The most distinctive residue at this site is a glutamate on a helix of the target, thiosulfate sulfurtransferase from Actinomycetes. In the starting complex, three residues of the binder reach it: a tryptophan, a threonine and an arginine. The binder is a nanobody, a single antibody domain that usually grips its target with three variable loops, CDR1 to CDR3, held up by a framework.

All statements here about structure and binding are a prediction model's guesses, presumably reasonable ones, and nothing was measured.

Target sequence: MTVTDTPTSRTLEIVHAAQEKLDRLTPQEAAAALDQGVLFIDTRTSEEQAADGVIPGAISVPRNAVEAFLDPTHRPLFTPEEAADLPPVPEPDQQVIVLCNLGLASSLSAASLQRIGLRGATDVEGGFQAWKAAGLPVVDASSS
Starting nanobody: EVQLVESGGGLVQAGGSLRLSCVASGISLDRRTMAWYRQPPGNERDWVATIGRHGTFYADSVKGRFTVSRDNAKNTLYLQMNSLEPEDTATYYCWDRRNDIWGQGTLVTVSS

Here is the predicted structure of the unmutated complex.
């Protein structure tokens, strides 16, 4: 339940439950991790990236593909064309950061990645909007 | 119930090294996200370093000079500070993110 007595969102209940299982990062911690070479996945749509910019060094992967793209056991199912630009497969305990716009859907994605064996998967508190509000690096989508 | 006690602060010359300790009780530090913050005189607390389950992270101002670590057997968090500069002068705090609990702080003074 939220701290209020209003009816709670079932979607937020699922999101909050996922978040309790994650070692979520602040935008500043996520930026430090990215500078250290941690795999950083931006699941925002191309429209969102075009409108708001992209994080330099992040890899764009659609939300609906992120599990398959990072799962080594799924890789043989891709065509050679699909496989050409897949992100690197992290080791099971390697940290992986997943980003969405507001830090809600990415928590579900990170929890799903943990279920497929990526124990270091997590996301960013407040998502891209919190990253941008913190004044962290953003570039135009055309220049990345 | 949960307590964090920092120690190891003191006066050190620029270029020197110092190791801070944060002994935890009431919680286990094993795979727990812990952070170091510092408060320079007359300023707000600034993030220094975080040790999480899967990695360590550092503010730009300390990257390459400071190392955060933990010793689970002693339930102790460490901050190794090398190549200290006068700008590192501050009270250093450890922080348990889960419970939002801070230690009392330990003062580090770096003289030029």
């Amino acid at each position: 339940m939220t701290v209020t007595d209003t009816p709670t969102s079932r979607t937020l209940e699922i999101v909050h439950a996922a978040q309790e299982k994650l070692d979520r990062l602040t935008p500043q911690e996520a930026a430090a991790a990215l500078d250290q070479g941690v795999l950083f996945i931006d699941t925002r749509t191309s429209e969102e990236q075009a409108a708001d910019g992209v994080i330099p060094g992040a890899i764009s992967v659609p939300r609906n593909a992120v599990e398959a793209f990072l799962d080594p056991t799924h890789r043989p199912l891709f065509t050679p064309e699909e496989a050409a630009d897949l992100p690197p497969v992290p080791e099971p305990d390697q940290q992986v950061i997943v980003l969405c716009n507001l830090g809600l859907a990415s928590s579900l994605s990170a929890a799903s990645l943990q279920r497929i064996g990526l124990r270091g998967a997590t996301d960013v508190e407040g998502g891209f909007q919190a990253w941008k509000a913190a004044g962290l690096p953003v570039v135009d989508a055309s220049s990345s | 119930e949960v307590q964090l006690v920092e120690s190891g602060g003191g006066l050190v010359q620029a270029g020197g090294s110092l190791r801070l300790s944060c002994v935890a009780s009431g919680i286990s530090l094993d795979r727990r996200t812990m952070a170091w913050y510092r408060q320079p005189p007359g300023n707000e607390r600034d993030w220094v370093a975080t040790i999480g389950r899967h990695g360590t992270f550092y503010a730009d101002s300390v990257k390459g000079r400071f190392t955060v670590s933990r010793d689970n057997a002693k339930n102790t968090l460490y901050l190794q500070m090398n190549s200290l500069e006068p700008e590192d002068t501050a009270t250093y705090y450890c922080w348990d993110r889960r419970n939002d609990i801070w230690g009392q702080g330990t003062l580090v003074t770096v003289s030029s």

Residues are numbered sequentially along each chain as shown, so the nanobody numbers may differ from standard antibody schemes.

The glutamate is the target's E29. Around it the site was rich in acids, with D23 in a loop and D35 further along the helical stretch. Between and beside them lay greasier ground, L25, A32 and A33, and on the far side were the loop residues D93, Q95, R119 and G120. In the starting design, the nanobody's R97 (CDR3) formed a salt bridge, a pairing of opposite charges, with E29, and its side chain also hydrogen-bonded to the backbone of R24. T50 (CDR2) hydrogen-bonded to E29, and the framework's W47 lay against the same helix. F57 (CDR2) covered L25, A32, A33 and Q95, while H54 (CDR2) sat over R119 and G120. T33 (CDR1) hydrogen-bonded to D23, and K63 in the framework paired with D35.

Each variant below was compared with the current lead, the best design up to that point, and replaced it only if it came out ahead.

The first variant carried the mutation G52I, in CDR2. It came out far ahead in the prediction and became the current lead. G52 had only come near the target's D23, whereas I52 rested against both D23 and L25. Glycine has no side chain to offer, so the likely gain was a greasy surface set against the target's leucine.

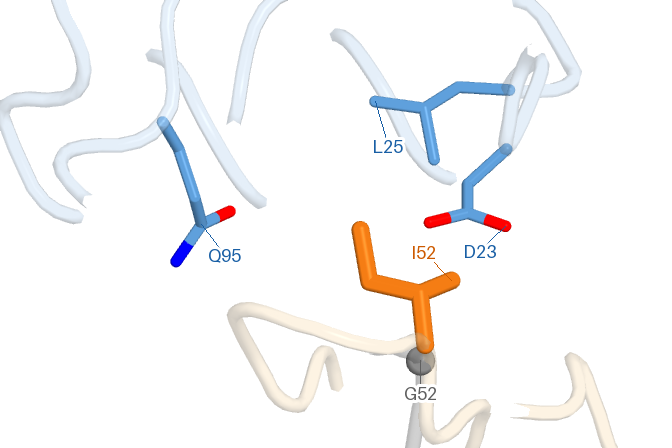
G52I, with the old side chain in gray, the new one in orange and the target's D23, L25 and Q95 in blue. In every panel, a dashed line is a polar contact in that particular model; only those that persist from model to model count as bonds in the text.

Next came R97Q, at the tip of the binder's CDR3. This variant came out far behind in the prediction, so R97 stayed. The arginine had held the backbone of R24 and paired with E29; with glutamine there, the model could not settle on a trustworthy placement of the nanobody. Glutamine is polar but uncharged, so the loss of a positive charge facing an acidic patch is a plausible reason.

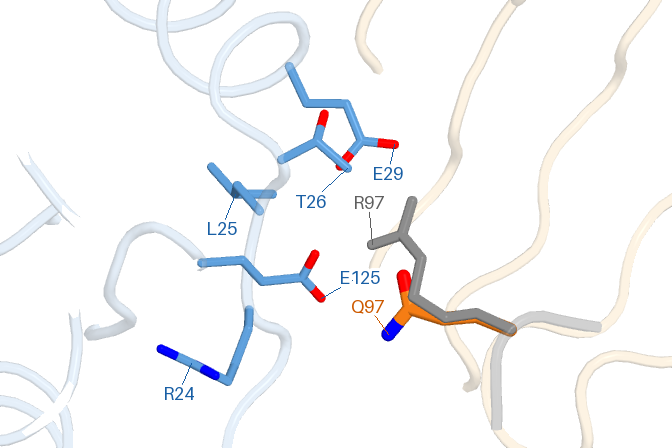
R97Q, laid onto the earlier design's pose, with the target's R24, L25, T26, E29 and E125.

Two CDR2 mutations were then combined, H54S + F57H. The pair came out behind in the prediction, and neither was kept. H54 had lain against D93, R119 and G120 and hydrogen-bonded to the backbone of R119; S54 came close only to D93 and Q95. F57 had covered L25, A33 and Q95; H57 kept A33 and gained hydrogen bonds to Q36 and Q95, but lost L25. The new polar contacts perhaps did not repay the lost surface, though the pair cannot say which mutation cost more.

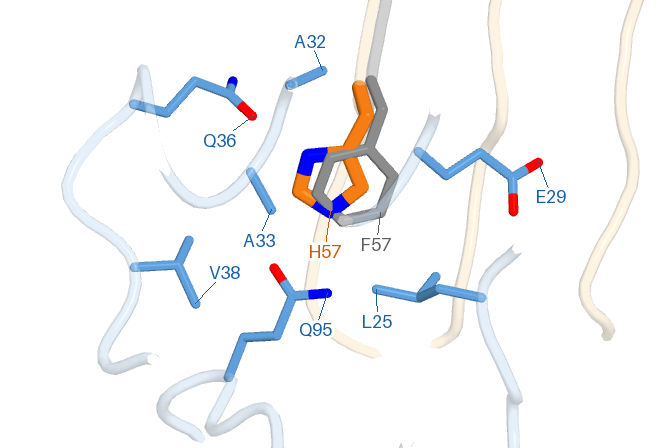
F57H, with the target's L25, E29, A32, A33, Q36, V38 and Q95.

The variant T56I + R97N changed CDR2 and CDR3 together. In the prediction it came out far behind, and the current lead stood. T56 had used its backbone to hydrogen-bond to the target's Q36, and R97 had held R24 and E29. Neither new residue had a reliable placement. Asparagine, like glutamine, carries no charge, which may be enough to explain the result, but T56I was not tested alone and its share is unknown.

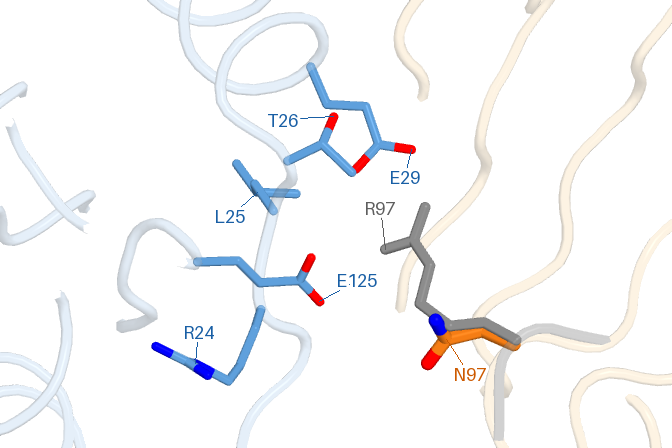
R97N, laid onto the earlier design's pose, with the target's R24, L25, T26, E29 and E125.

T33Q + H54F paired a CDR1 mutation with one in CDR2. This variant came out ahead in the prediction, and both mutations were carried forward. T33 had only come near D23; Q33 lay against D23 and its side chain hydrogen-bonded to the backbone of R24. F54 still covered D93, R119 and G120, and although the histidine's hydrogen bond was gone, the backbone at 54 now bonded to Q95. Elsewhere, R97 gained a salt bridge with the target's E125, while I52 lost its contact with L25. Glutamine's longer polar side chain and phenylalanine's broad aromatic face both seem to suit their places, but the gain belongs to the pair.

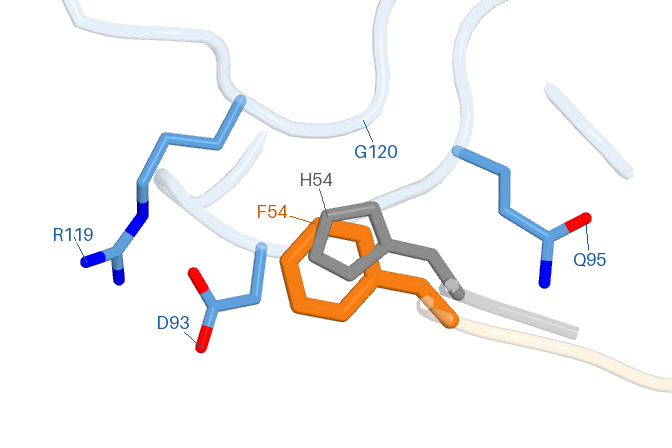
H54F, with the target's D93, Q95, R119 and G120.

Y58H altered a CDR2 residue at the margin of the interface. The variant came out level with the current lead in the prediction, so Y58 was retained. Both the tyrosine and the histidine came near the target's A32 and Q36 without making a firm contact. A side chain with so little to hold probably has little to lose.

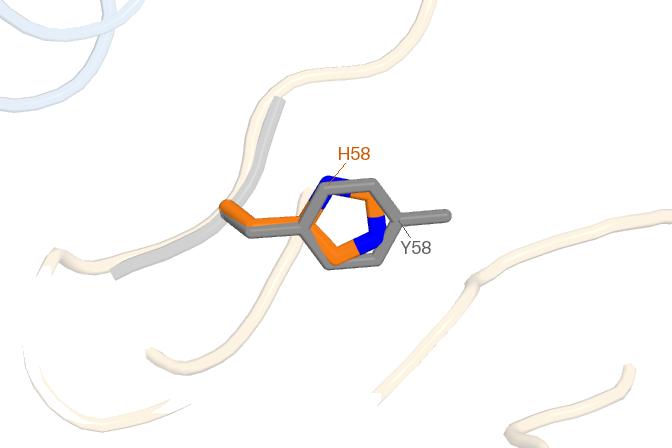
Y58H, where no target residue is close enough to be drawn.

In I52G + F54R, two CDR2 residues changed at once. Far behind is where this variant came out in the prediction, and neither mutation was kept. I52 had rested against D23 and Q95, and F54 against D93, R119 and G120. Neither replacement kept a steady contact, the whole nanobody shifted, and R53 lost its backbone hydrogen bond to D23. One plausible reason is that an arginine at 54 would set positive charge beside the target's own R119, but the glycine's part cannot be separated out.

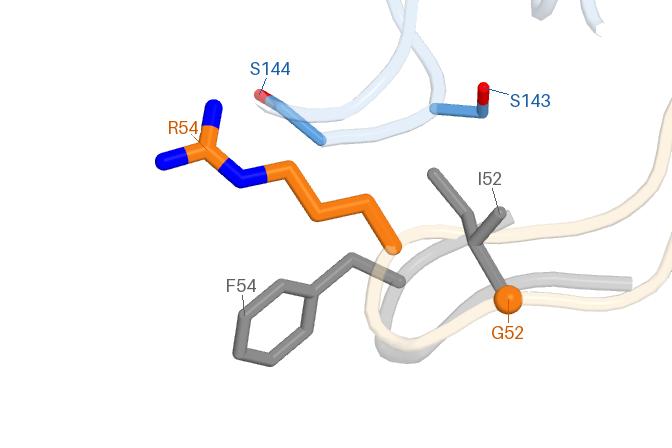
F54R and I52G, with the old binder laid onto the new pose and the target's S143 and S144 drawn.

Y58F + R97N put a CDR2 mutation beside one in CDR3. It came out far behind in the prediction and was set aside. Y58 had been a marginal neighbor of A32 and Q36, while R97 had bonded to the backbone of R24 and paired with E125. The model gave no dependable placement for either new residue. The missing positive charge at 97 is again the likelier cause, although Y58F was never tried by itself.

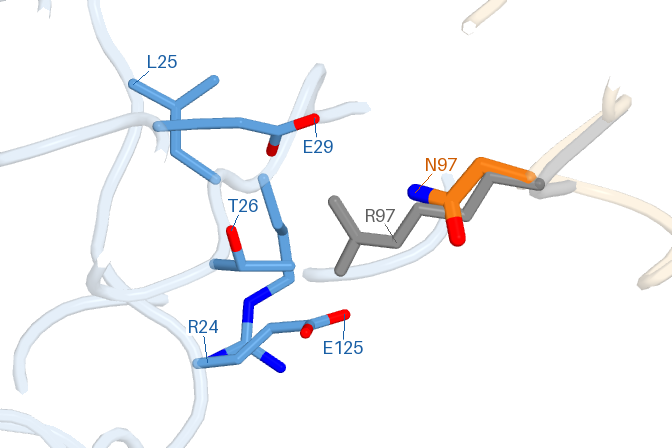
R97N, laid onto the earlier design's pose, with the target's R24, L25, T26, E29 and E125.

The variant F54V + Y58M stayed within CDR2. In the prediction it came out far behind, and the current lead was unchanged. V54 kept the backbone hydrogen bond to Q95 but no longer covered D93, R119 and G120. M58, like Y58, was only near A32 and Q36. Valine is smaller than phenylalanine and not aromatic, so lost coverage at 54 is a reasonable suspect, though the two mutations were not separated.

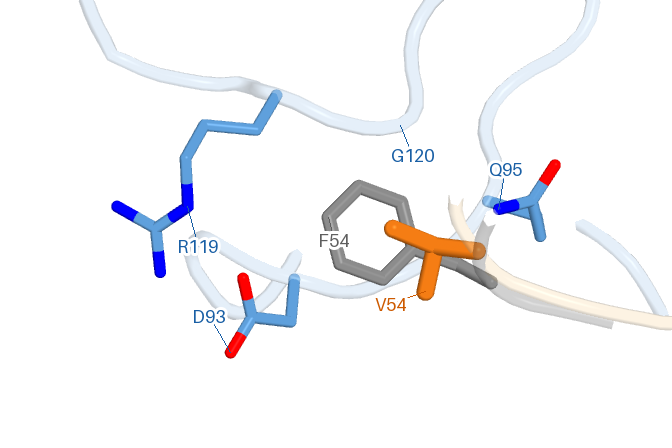
F54V, with the target's D93, Q95, R119 and G120.

R97V put a greasy side chain at the CDR3 position. It came out far behind in the prediction, and R97 remained. The arginine's bond to the backbone of R24 and its salt bridge with E125 had no replacement, and the binder could not be placed with any certainty. Valine can neither pair with an acid nor hydrogen-bond through its side chain, which fits the result.

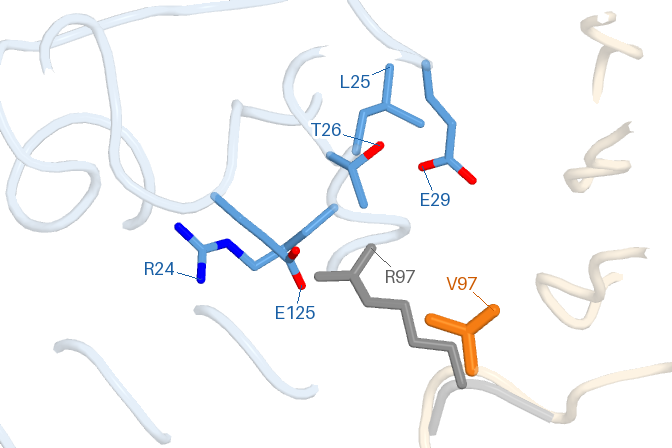
R97V, laid onto the earlier design's pose, with the target's R24, L25, T26, E29 and E125.

T50N changed a CDR2 residue that faces the helix. The prediction put this variant far behind, so T50 was kept. T50 had hydrogen-bonded to the target's E29 and rested against it; N50 left the model without a firm placement. Asparagine can also hydrogen-bond, so lost polarity is not an adequate explanation, and the contacts do not supply another.

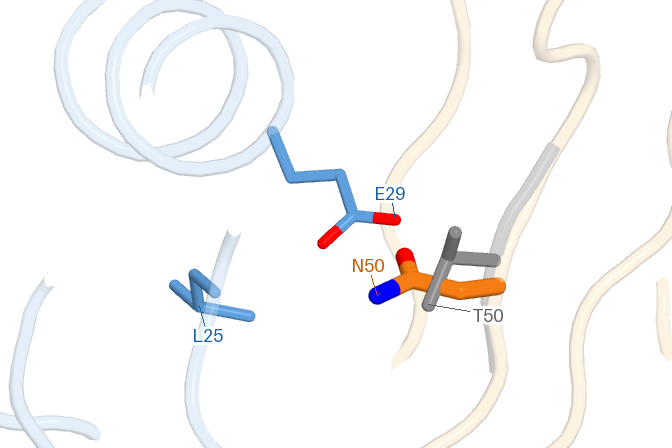
T50N, with the target's L25 and E29.

R53E + R97K changed the charged residues of CDR2 and CDR3. This variant came out ahead in the prediction, and both mutations joined the current lead. R53 had offered only a backbone hydrogen bond to D23, whereas E53 formed a salt bridge with the target's R119. K97 kept both the bond to the backbone of R24 and the salt bridge with E125, though it no longer lay against those residues as the arginine had. An acid facing R119 is a sensible charge match, and lysine preserves the positive charge at 97, but the share of each in the gain is unknown.

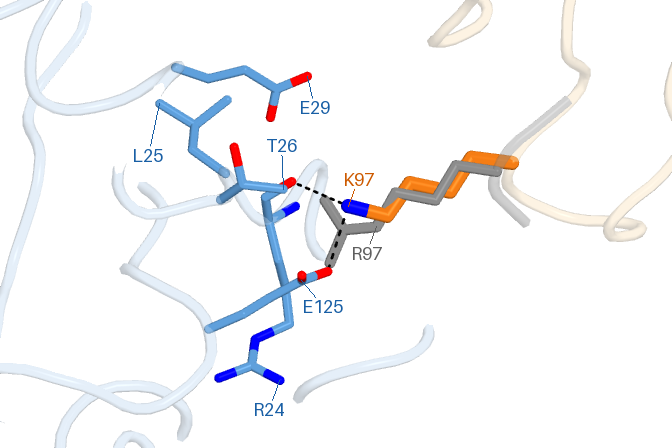
R97K, with the target's R24, L25, T26, E29 and E125.

With Q33W, the CDR1 position received a large aromatic residue. The variant came out far behind in the prediction, and Q33 stayed. W33 lay against both D23 and R24, but the side-chain hydrogen bond to the backbone of R24 was gone, and K97 lost its own bond to that same backbone. Tryptophan's bulk may have disturbed the neighborhood that glutamine had fitted.

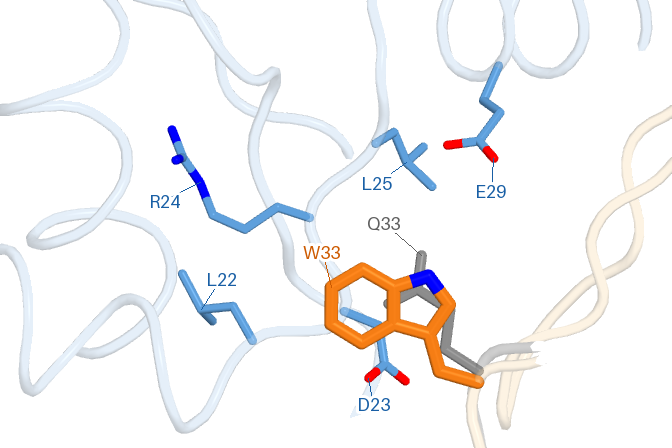
Q33W, with the target's L22, D23, R24, L25 and E29.

F54G took away the side chain at 54 and changed nothing else. It came out behind in the prediction, and F54 was retained. G54 kept the backbone hydrogen bond to Q95 but lost all the coverage of D93, R119 and G120. Here the position was tested alone, and the likely reason is simply the missing aromatic surface.

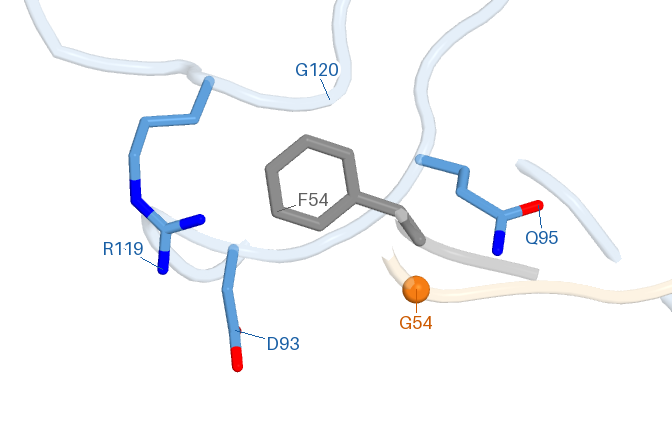
F54G, with the target's D93, Q95, R119 and G120.

T50H returned to the CDR2 residue facing E29. The variant came out far behind in the prediction, leaving T50 in place. The threonine's hydrogen bond and close contact with E29 were lost, and the binder had no reliable placement. Histidine is bulkier than threonine and may not fit the space, but the contacts do not show this directly.

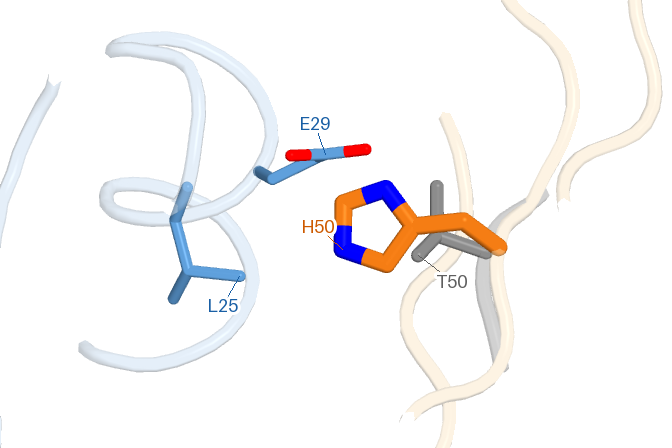
T50H, laid onto the earlier design's pose, with the target's L25 and E29.

F54Y + F57V altered two aromatic residues of CDR2. Together they came out far behind in the prediction, and neither was adopted. Y54 still covered D93, R119 and G120 and gained a hydrogen bond to R119, but the backbone bond to Q95 disappeared, as did E53's salt bridge with R119. V57 touched E29, A32 and A33 in place of L25, A33 and Q95, while I52 gained contact with Q95. Valine's smaller, non-aromatic side chain may have covered the site less well, but the pair does not isolate the cause.

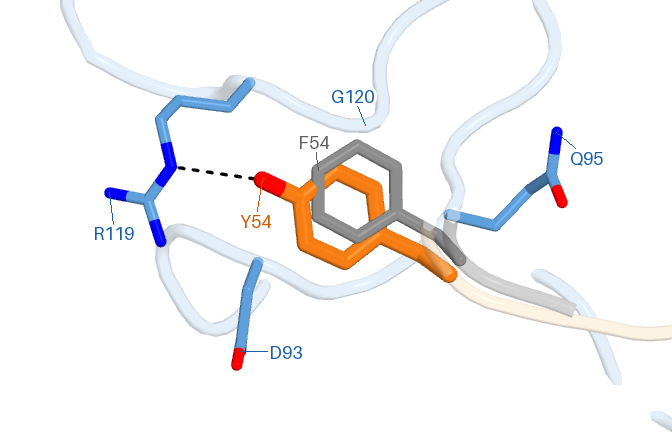
F54Y, with the target's D93, Q95, R119 and G120.

The best design overall was therefore the one carrying T33Q, G52I, R53E, H54F and R97K, and it came out far ahead of the starting nanobody in the prediction.

Final nanobody: EVQLVESGGGLVQAGGSLRLSCVASGISLDRRQMAWYRQPPGNERDWVATIIEFGTFYADSVKGRFTVSRDNAKNTLYLQMNSLEPEDTATYYCWDKRNDIWGQGTLVTVSS

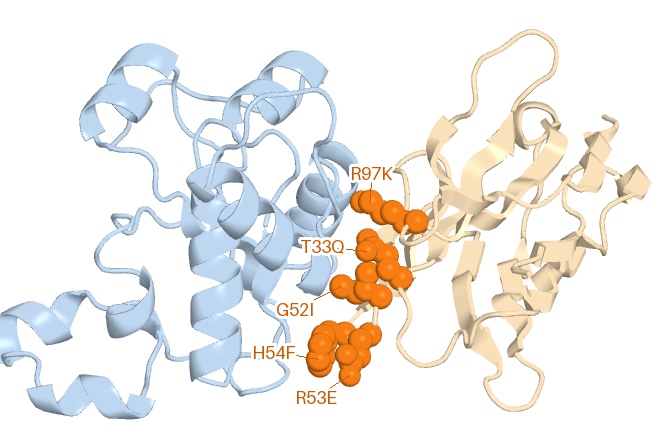
The whole final complex, with the target in pale blue, the binder in pale orange and the side chains that differ from the start as orange spheres.

Taken together, the predictions favor a binder that matches this target's charges at a few points and covers the ground between them. Position 97 wants a positive charge, to pair with E125 or E29 while holding the backbone of R24. Arginine and lysine both served, whereas glutamine and valine, each tested alone, came out far behind, as did asparagine in both of its pairs. Position 50 wants threonine against E29; asparagine and histidine both failed there, for reasons the contacts leave open.

Position 54 wants a broad aromatic side chain over D93, R119 and G120. Phenylalanine is the best supported, since glycine alone came out behind; serine, valine and arginine also fared badly, but only in pairs, and tyrosine remains unresolved. Position 52 favors a greasy residue such as isoleucine over glycine. At 33, glutamine beside D23 and R24 looks suitable and tryptophan too large, although glutamine's own gain was shared with H54F. A glutamate at 53, facing R119, is promising but arrived together with R97K. Phenylalanine at 57 is worth keeping over L25, A33 and Q95, with the caution that its replacements were tested only in company.

Position 58 lies at the edge and tolerated histidine, so it offers little leverage. What the predictions advise against is removing the positive charge at 97, stripping the aromatic surface at 54, or disturbing the threonine that meets E29. One spot remains untested: the binder's D60 sits near the target's D35, and two like charges so close together are unlikely to help.